# Side-chain changes in a nanobody modelled against a BrnT family toxin

The target is a BrnT family toxin from Paenibacillus, or possibly one domain of it: MFDDEEDLFIWDDHNIDHIARHGVLPDEAEEAFWDEDRLPFHAHSGHRGIIGATDEGRRLVVIFVKKEGNRIRVITARNAEADEKKLYNKRRSSR

The starting binder is a nanobody (VHH): EVQLVESGGGLVQPGGSLTLSCAASGSSSIIRTMAWYRQAPGKKRELVAGISKRERPYYMDSVKGRFTISRDNAKNSVYLQMNSLRAEDTAVYYCTAATSNGAYDDIENYWGQGTLVTVSS

In silico complex, binder last:
């Protein structure tokens, strides 16, 4: 799959640098976003979020906003914390 | 624990080239993401390039076409080939790595001590 400006995700220097500070790169954030078992939530700021696993099992929290054309801009992506991982695991086991 | 050791910094004339290397040591950790940051005097530390475990590179606009990041997963090493160097590339360059502890996905981020690159006539 290709990541150009016709893709769903909007990446620029700012958001790439931001998530890299958490040790996350765009391909990992995208993998977590497409996790079929992702746990969606609304962040306190009103932005949308998900808890999802990468292909290698890393659990991430990805916060994003929707843009025109059903594109999304990632605001931040970071490692899920212990209680967030518990929520993710509990939802999976109840399905 | 993971230690990151950078090498390859030095003094170079504008238009010149340098290759930075960074080796990660620490026997029990899985190295996932590696990246290079730089910090010029009086400026914030900024990302230069990152590379995923799958070897997909990401570059900041200021270095695209001039710098190439690569990694050797067998050696847990990352490299930065810097071509067409400019005065504004002068900075301390830091290697970074995101690592995990075996099967549990506790991620820790490590930083090297830095290597100085000076681009000056």
């Amino acid at each position: 799959m290709f990541d150009d400006e016709e893709d769903l995700f909007i990446w620029d220097d700012h958001n790439i640098d931001h998530i890299a500070r958490h040790g996350v790169l765009p391909d990992e954030a995208e993998e977590a976003f497409w996790d079929e078992d992702r746990l969606p939530f609304h962040a306190h700021s009103g932005h949308r979020g998900i808890i999802g696993a990468t292909d290698e099992g890393r659990r991430l929290v990805v916060i994003f906003v929707k843009k025109e054309g059903n594109r999304i801009r990632v605001i931040t992506a970071r490692n899920a914390e212990a209680d967030e991982k518990k929520l993710y695991n509990k939802r999976r086991s109840s399905r | 624990e993971v230690q990151l050791v950078e090498s390859g910094g030095g003094l170079v004339q504008p238009g010149g080239s340098l290759t930075l290397s960074c080796a990660a040591s620490g026997s029990s950790s899985i190295i996932r993401t590696m990246a290079w940051y730089r910090q010029a005097p009086g400026k914030k530390r900024e990302l230069v390039a990152g590379i995923s475990k799958r070897e997909r590179p990401y570059y900041m606009d200021s270095v695209k076409g001039r710098f190439t990041i690569s990694r050797d997963n067998a050696k847990n090493s990352v490299y930065l080939q810097m071509n067409s160097l400019r005065a504004e590339d002068t900075a301390v360059y830091y290697c970074t790595a995101a690592t995990s502890n075996g099967a549990y996905d506790d991620i820790e981020n490590y930083w090297g001590q830095g290597t100085l690159v000076t681009v000056s006539s």

The site includes a largely helical stretch from target D13 to E31, with a loop at G23 to L25. It extends across target D55 and E56 to a basic patch formed by target R58, R59 and K85. All structures and shifts in binding are computational predictions, unconfirmed by measurement.

Numbering is sequential along each chain and follows no antibody scheme. Residues belong to the binder unless assigned to the target. Each variant is built on, and compared with, the best design so far, called the incumbent.

## CDR2, CDR3 and CDR1 across the site

The first variant carries S52T, at a CDR2 serine that hydrogen-bonds to target D27. With S52T in place, the target is predicted to be engaged far worse than by the incumbent. No reliable pose emerges, so crowding by the added methyl group is only a possibility.

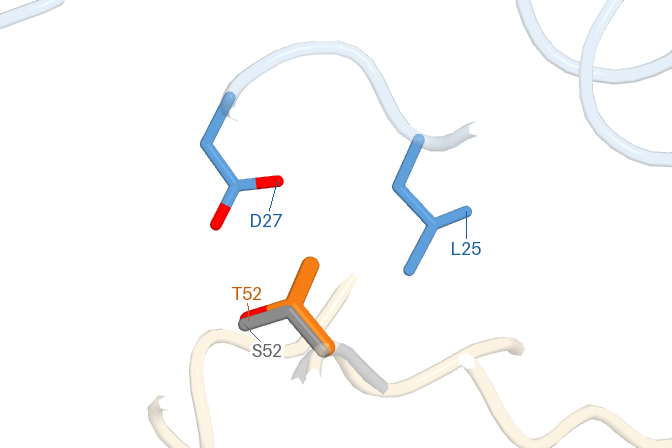
S52T is overlaid on the earlier pose near target L25 and D27, with the old side chain gray, the new one orange and target residues blue. Only one of the repeated predictions is pictured each time, with dashes for its possible hydrogen bonds; the text counts only contacts that most of the models share.

D105G replaces a CDR3 aspartate that lies against target R58 and forms salt bridges with target R59 and K85. Against the target, the D105G form is predicted to perform far worse than the incumbent. Its placement is uncertain, but losing the charge pairing and loosening the loop are plausible causes.

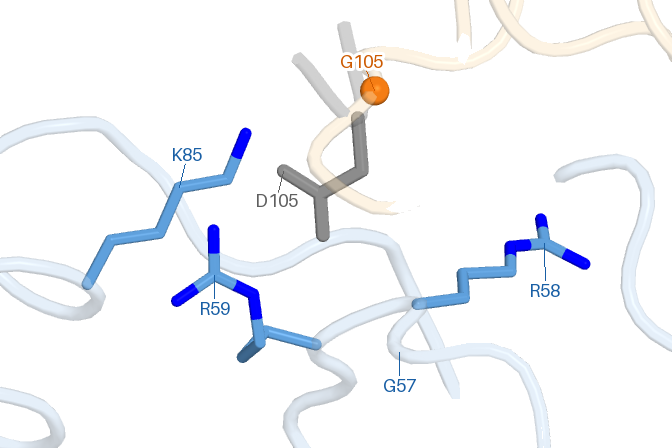
D105G is shown with target G57, R58, R59 and K85.

T33E and I51D come together. T33 in CDR1 hydrogen-bonds to the backbone of target G23 and rests on target L25, which I51 in CDR2 only grazes. If both changes go ahead, the incumbent is expected to be much the better binder. The pose is unresolved, and either new carboxylate could be unwelcome near this acidic stretch.

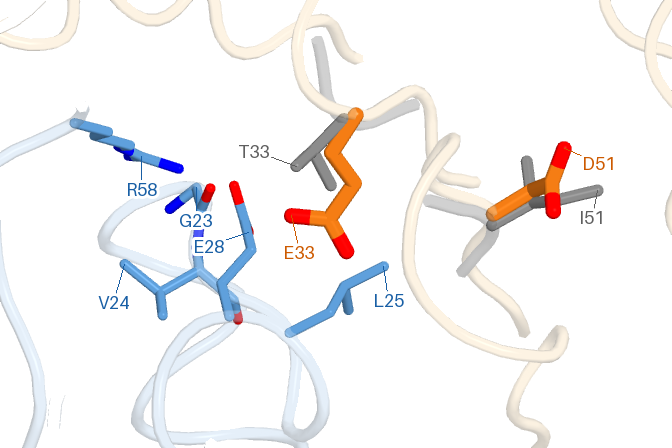
T33E and I51D are overlaid on the earlier pose near target G23, L25 and E28.

I107S changes a CDR3 isoleucine that sits against target R58 and N79. Given I107S, the model expects diminished binding. It offers no dependable contacts, though a small polar serine probably supplies too little nonpolar surface.

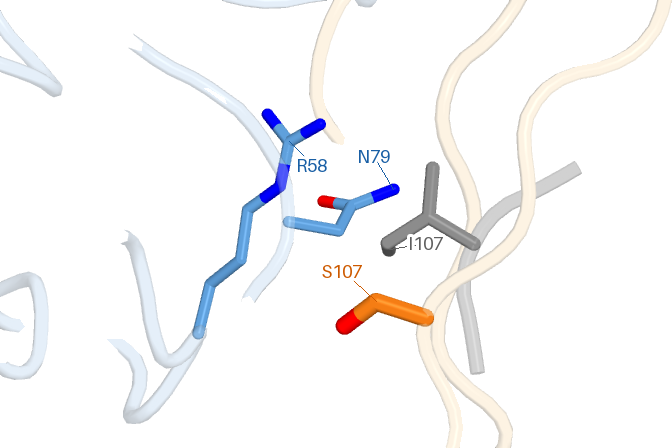
I107S is shown with target R58 and N79.

S52D and D105S alter both the hydrogen-bond partner of target D27 and the salt-bridge partner of target R59 and K85. With this pair in place, predicted engagement is far worse than the incumbent's. The binder cannot be placed reliably. Repulsion from target D27 and lost attraction to the basic patch may both contribute.

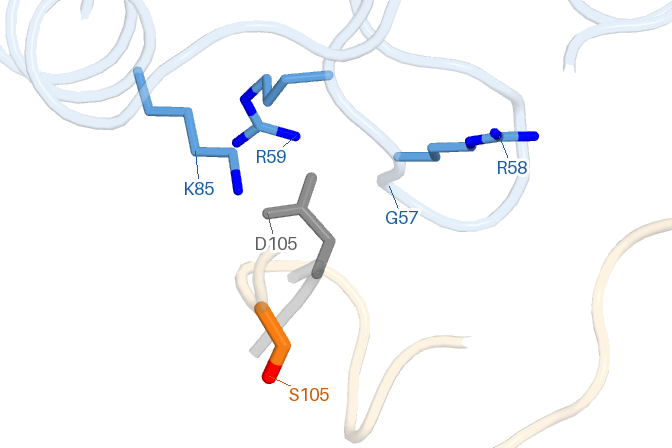
D105S is shown with target G57, R58, R59 and K85.

I107V shortens the side chain lying against target R58 and N79 by one carbon. The I107V form is predicted to perform better against the target, and it becomes the incumbent. Valine keeps both contacts, and D105 gains packing against target K85. A smaller side chain that remains nonpolar and branched may let the loop settle more comfortably.

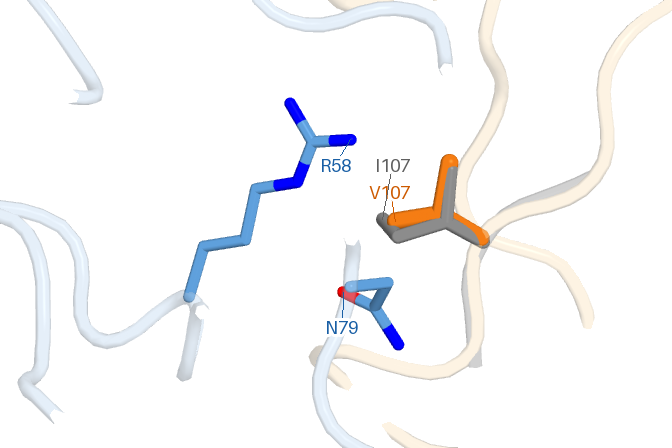
I107V is shown with target R58 and N79.

## Around the target's G23 loop and E56

K53R in CDR2 accompanies N109M in CDR3. K53 only brushes target E56, and N109 has marginal contact with target R21, H22 and G23. If these changes go ahead, the incumbent is expected to be outperformed, so both are carried forward. R53 forms a salt bridge with target E56 and M109 lies against target H22 and G23, although hydrogen bonds to target E28 and K85 are lost elsewhere. The gain could reflect better charge pairing, added packing or both.

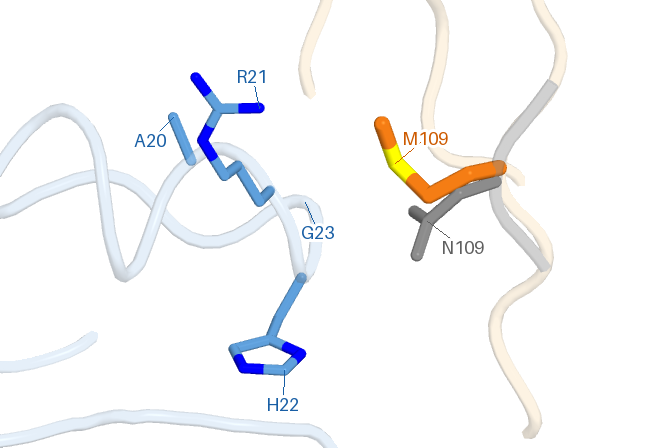
N109M is shown with target A20, R21, H22 and G23.

T33Q and V107Q put glutamine at the contact with target G23 and L25 and at the contact with target R58 and N79. Given both changes, the model expects greatly diminished binding. No trustworthy pose is available. Glutamine may be too long at position 33 or too polar at 107.

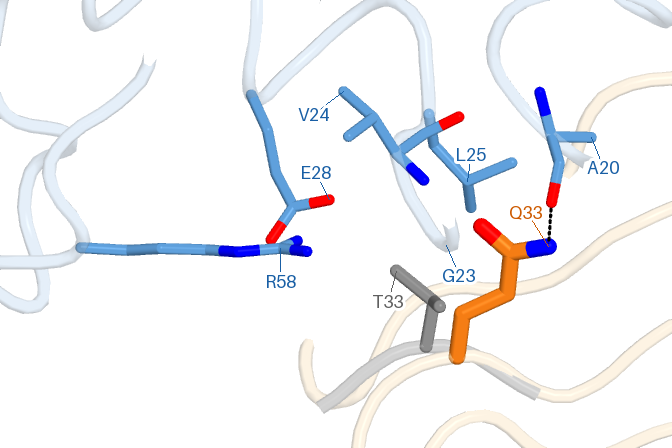
T33Q is shown with target G23, L25, E28 and neighbouring residues.

The next variant combines T33N, at the contact with target G23 and L25, with Y58L. Y58 in CDR2 covers target L25, P26 and D27 and hydrogen-bonds to the backbone of the last. With both in place, the target is predicted to be engaged far worse. N33 keeps the backbone bond to target G23 and adds a bond to target E28. L58 touches target I16 and P26 but lacks the tyrosine's hydrogen bond, and framework Y37 and D61 lose bonds too. Removal of the aromatic side chain may be responsible, though it is not tested alone.

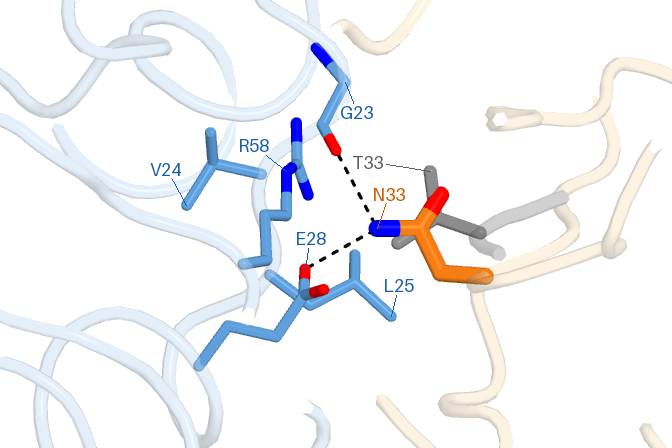
T33N is shown with target G23, V24, L25, E28 and R58.

D106Q and M109F change a CDR3 aspartate that pairs with target K85 and the methionine against target H22 and G23. This form is predicted to perform worse against the target than the incumbent. Q106 scarcely reaches target K85, and F109 retains only the contact with target G23. Either the missing salt bridge or the poorer fit of a rigid ring could account for the decline.

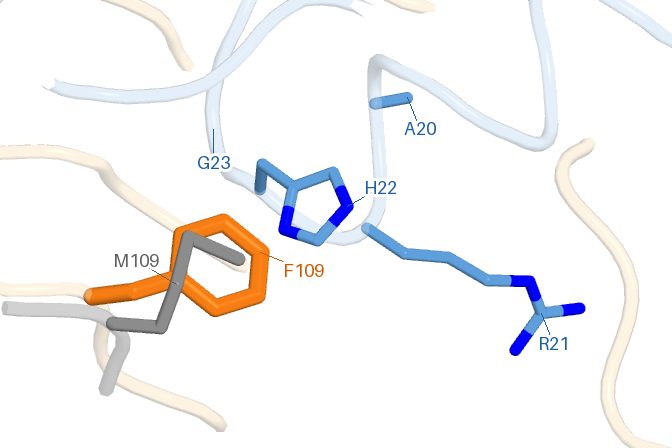
M109F is shown with target A20, R21, H22 and G23.

R32H and T33N alter adjacent CDR1 residues. R32 forms a salt bridge with target E56, while T33 contacts target G23 and L25. If both go ahead, the incumbent is expected to be outperformed by a wide margin, and this variant replaces it. H32 lies against target R58. N33 holds the backbone bond to target G23, touches target L25 and hydrogen-bonds to target E28. Elsewhere, Y37 and Y104 gain packing on target A20 and G57 respectively, V107 trades packing on target N79 for a backbone hydrogen bond, and M109 leaves target H22. Histidine may suit a neighbouring arginine better than a full positive charge does, and asparagine may link two polar partners, but neither change is isolated.

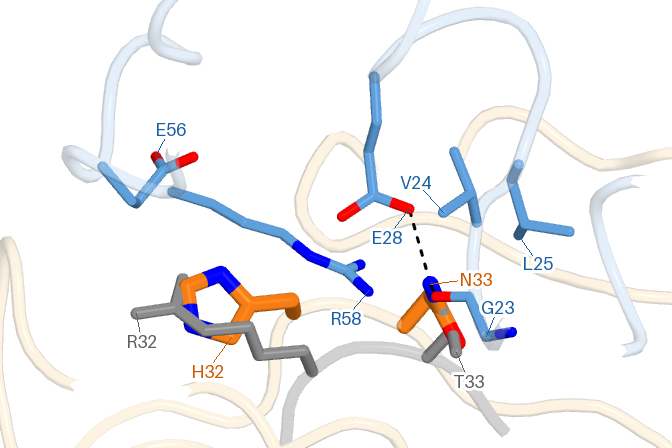
R32H and T33N are shown with target G23, L25, E28, E56 and R58.

## The target's basic and acidic patches

Y104D replaces a CDR3 tyrosine that rests on target G57 and R59 and bonds to the latter through its own backbone. Given Y104D, the model expects essentially unaltered binding, and the incumbent stays. D104 makes only glancing contact with target R59 and K85. The contacts do not explain this tolerance, although general attraction to the basic patch might offset the lost packing.

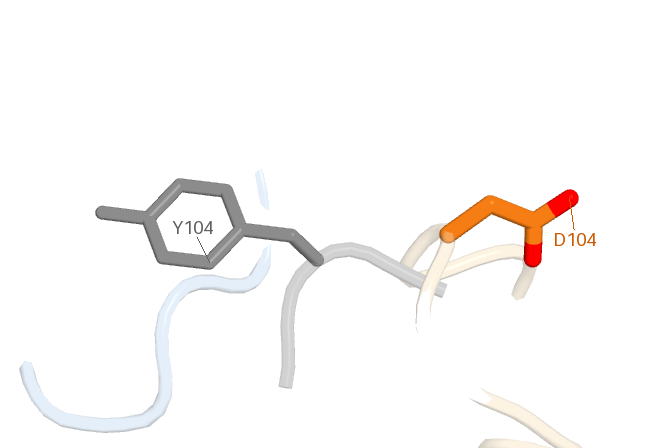
Y104D is shown with the old binder overlaid on the new pose and no target residue close enough to draw.

S52R and R53S swap the CDR2 residues that hydrogen-bond to target D27 and pair with target E56. With the swap in place, predicted engagement is far worse than the incumbent's. R52 forms salt bridges with target D27, E31 and E56, but S53 has no lasting contact, R54 loses its bridge to target E31, and framework Y37 and L47 lose contacts. The bulky arginine may compete with R54 and displace the binder, so new salt bridges need not bring a net gain.

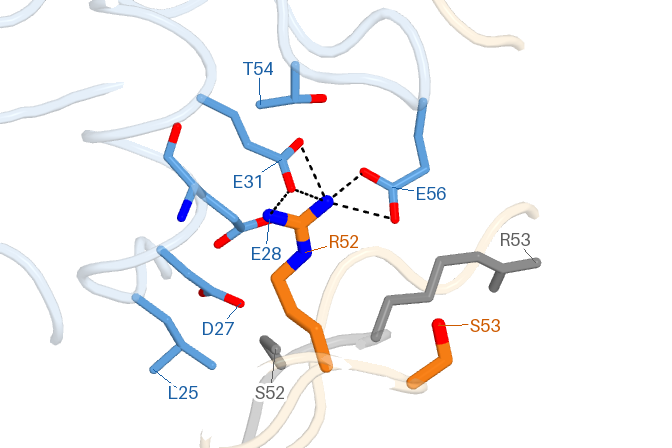
S52R and R53S are shown with target D27, E28, E31 and E56.

## Side chains facing target G23 to D27

S28G in CDR1 is paired with A98V in CDR3. S28 has no persistent target contact, and A98 sits against target G23. This form is predicted to perform on a par with the incumbent and is not adopted. G28 makes no steady contact either, and V98 still meets target G23. New contacts from H32 and Y104 to target E56, and from binder R56 to target D27, may balance weaker Y37 contacts and the lost D106 bridge to target K85.

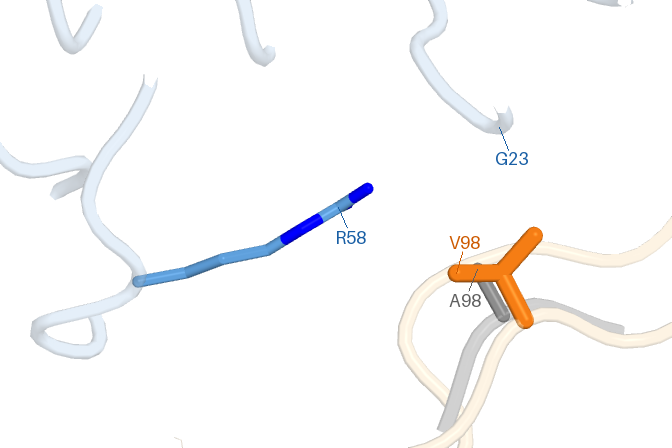
A98V is shown with target G23 and R58.

I51V trims a CDR2 residue that only skims target L25. If I51V goes ahead, the incumbent is expected to be matched, so I51 stays. The valine's contact is just as marginal, which probably explains the indifference.

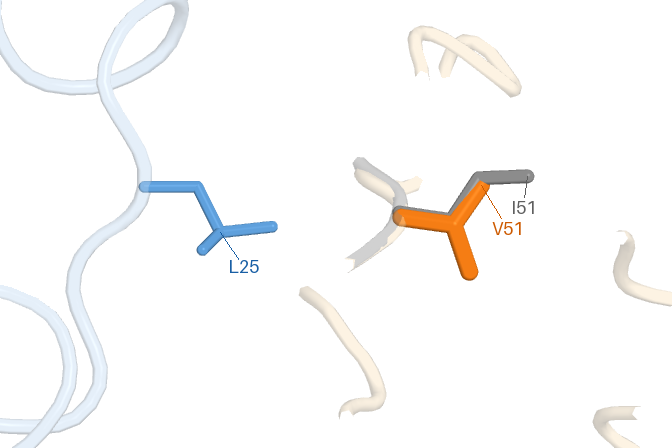
I51V is shown with target L25.

A98V now appears alone, at the alanine facing target G23. Given A98V, the model expects roughly unaltered binding, and the change is not kept. The contacts shift as they do alongside S28G, suggesting that valine causes the rearrangement and S28G contributes little.

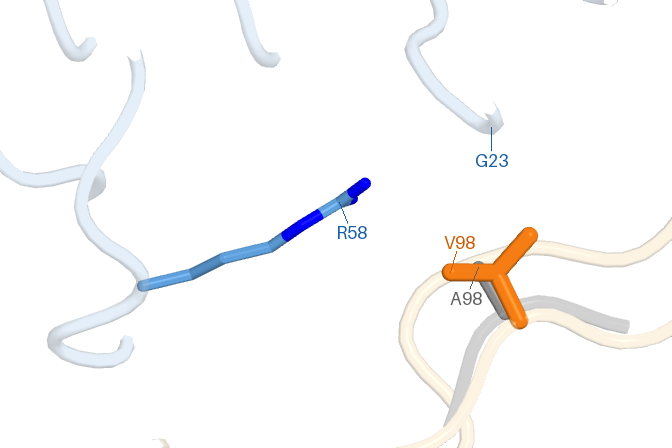
The single change A98V is shown with target G23 and R58.

S52T returns on the present incumbent, where serine still hydrogen-bonds to target D27. With S52T in place, the target is predicted to be engaged worse. T52 presses against target L25 and D27 without that bond. Binder R56 and Y58 gain interactions with target D27, but H32, N33 and Y37 each lose a contact. The extra methyl group probably disturbs a close fit, consistent with the larger predicted loss on the starting design.

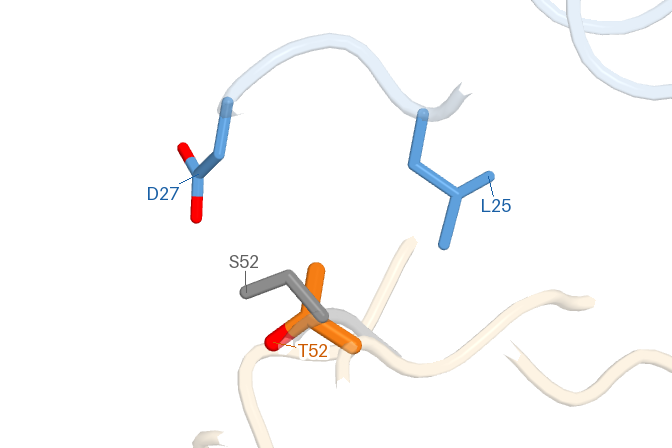
S52T is shown with target L25 and D27.

## The whole interface

The best design carries R32H, T33N, K53R, I107V and N109M. Its interface is modelled with confidence, and it is predicted to bind far better than the start.

Its sequence is: EVQLVESGGGLVQPGGSLTLSCAASGSSSIIHNMAWYRQAPGKKRELVAGISRRERPYYMDSVKGRFTISRDNAKNSVYLQMNSLRAEDTAVYYCTAATSNGAYDDVEMYWGQGTLVTVSS

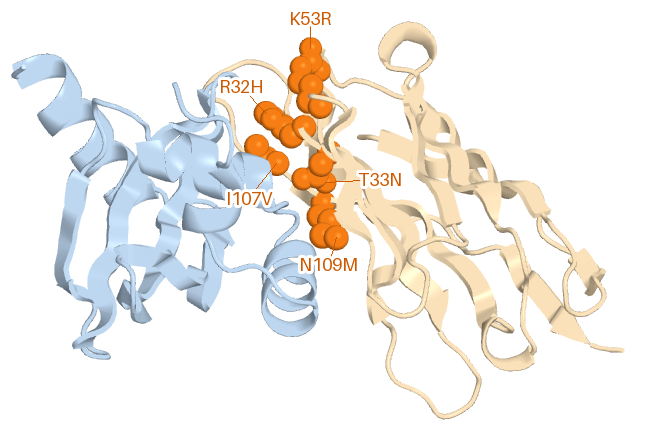
The final complex is shown with the target pale blue, the binder pale orange and side chains that differ from the start as orange spheres.

At the target's G23 loop and adjoining acidic residues, the predictions favor compact hydrogen-bonding side chains, S52 and N33 (the latter together with H32), beside the aromatic Y58. They favor arginines at 53 and 54 facing target E31, D55 and E56, with R53 supported only jointly with the flexible, nonpolar M109. Framework Y37, R45, L47, M60 and D61 contact the stretch from target D13 to R21, although their alternatives are untested.

At the basic patch, the predictions favor a small nonpolar valine at 107 and retention of the aspartates at 105 and 106. The case for D105 rests on the starting design, as it is not among the main final contacts, and that for D106 rests on a paired change. Positions 28, 51, 98 and 104 tolerate some substitution without predicted gain. The changes to avoid are threonine at 52, glycine at 105 and serine at 107. Paired changes also argue, less firmly, against charge at 51 or 52, long polar side chains at 33 or 107, and leucine at 58.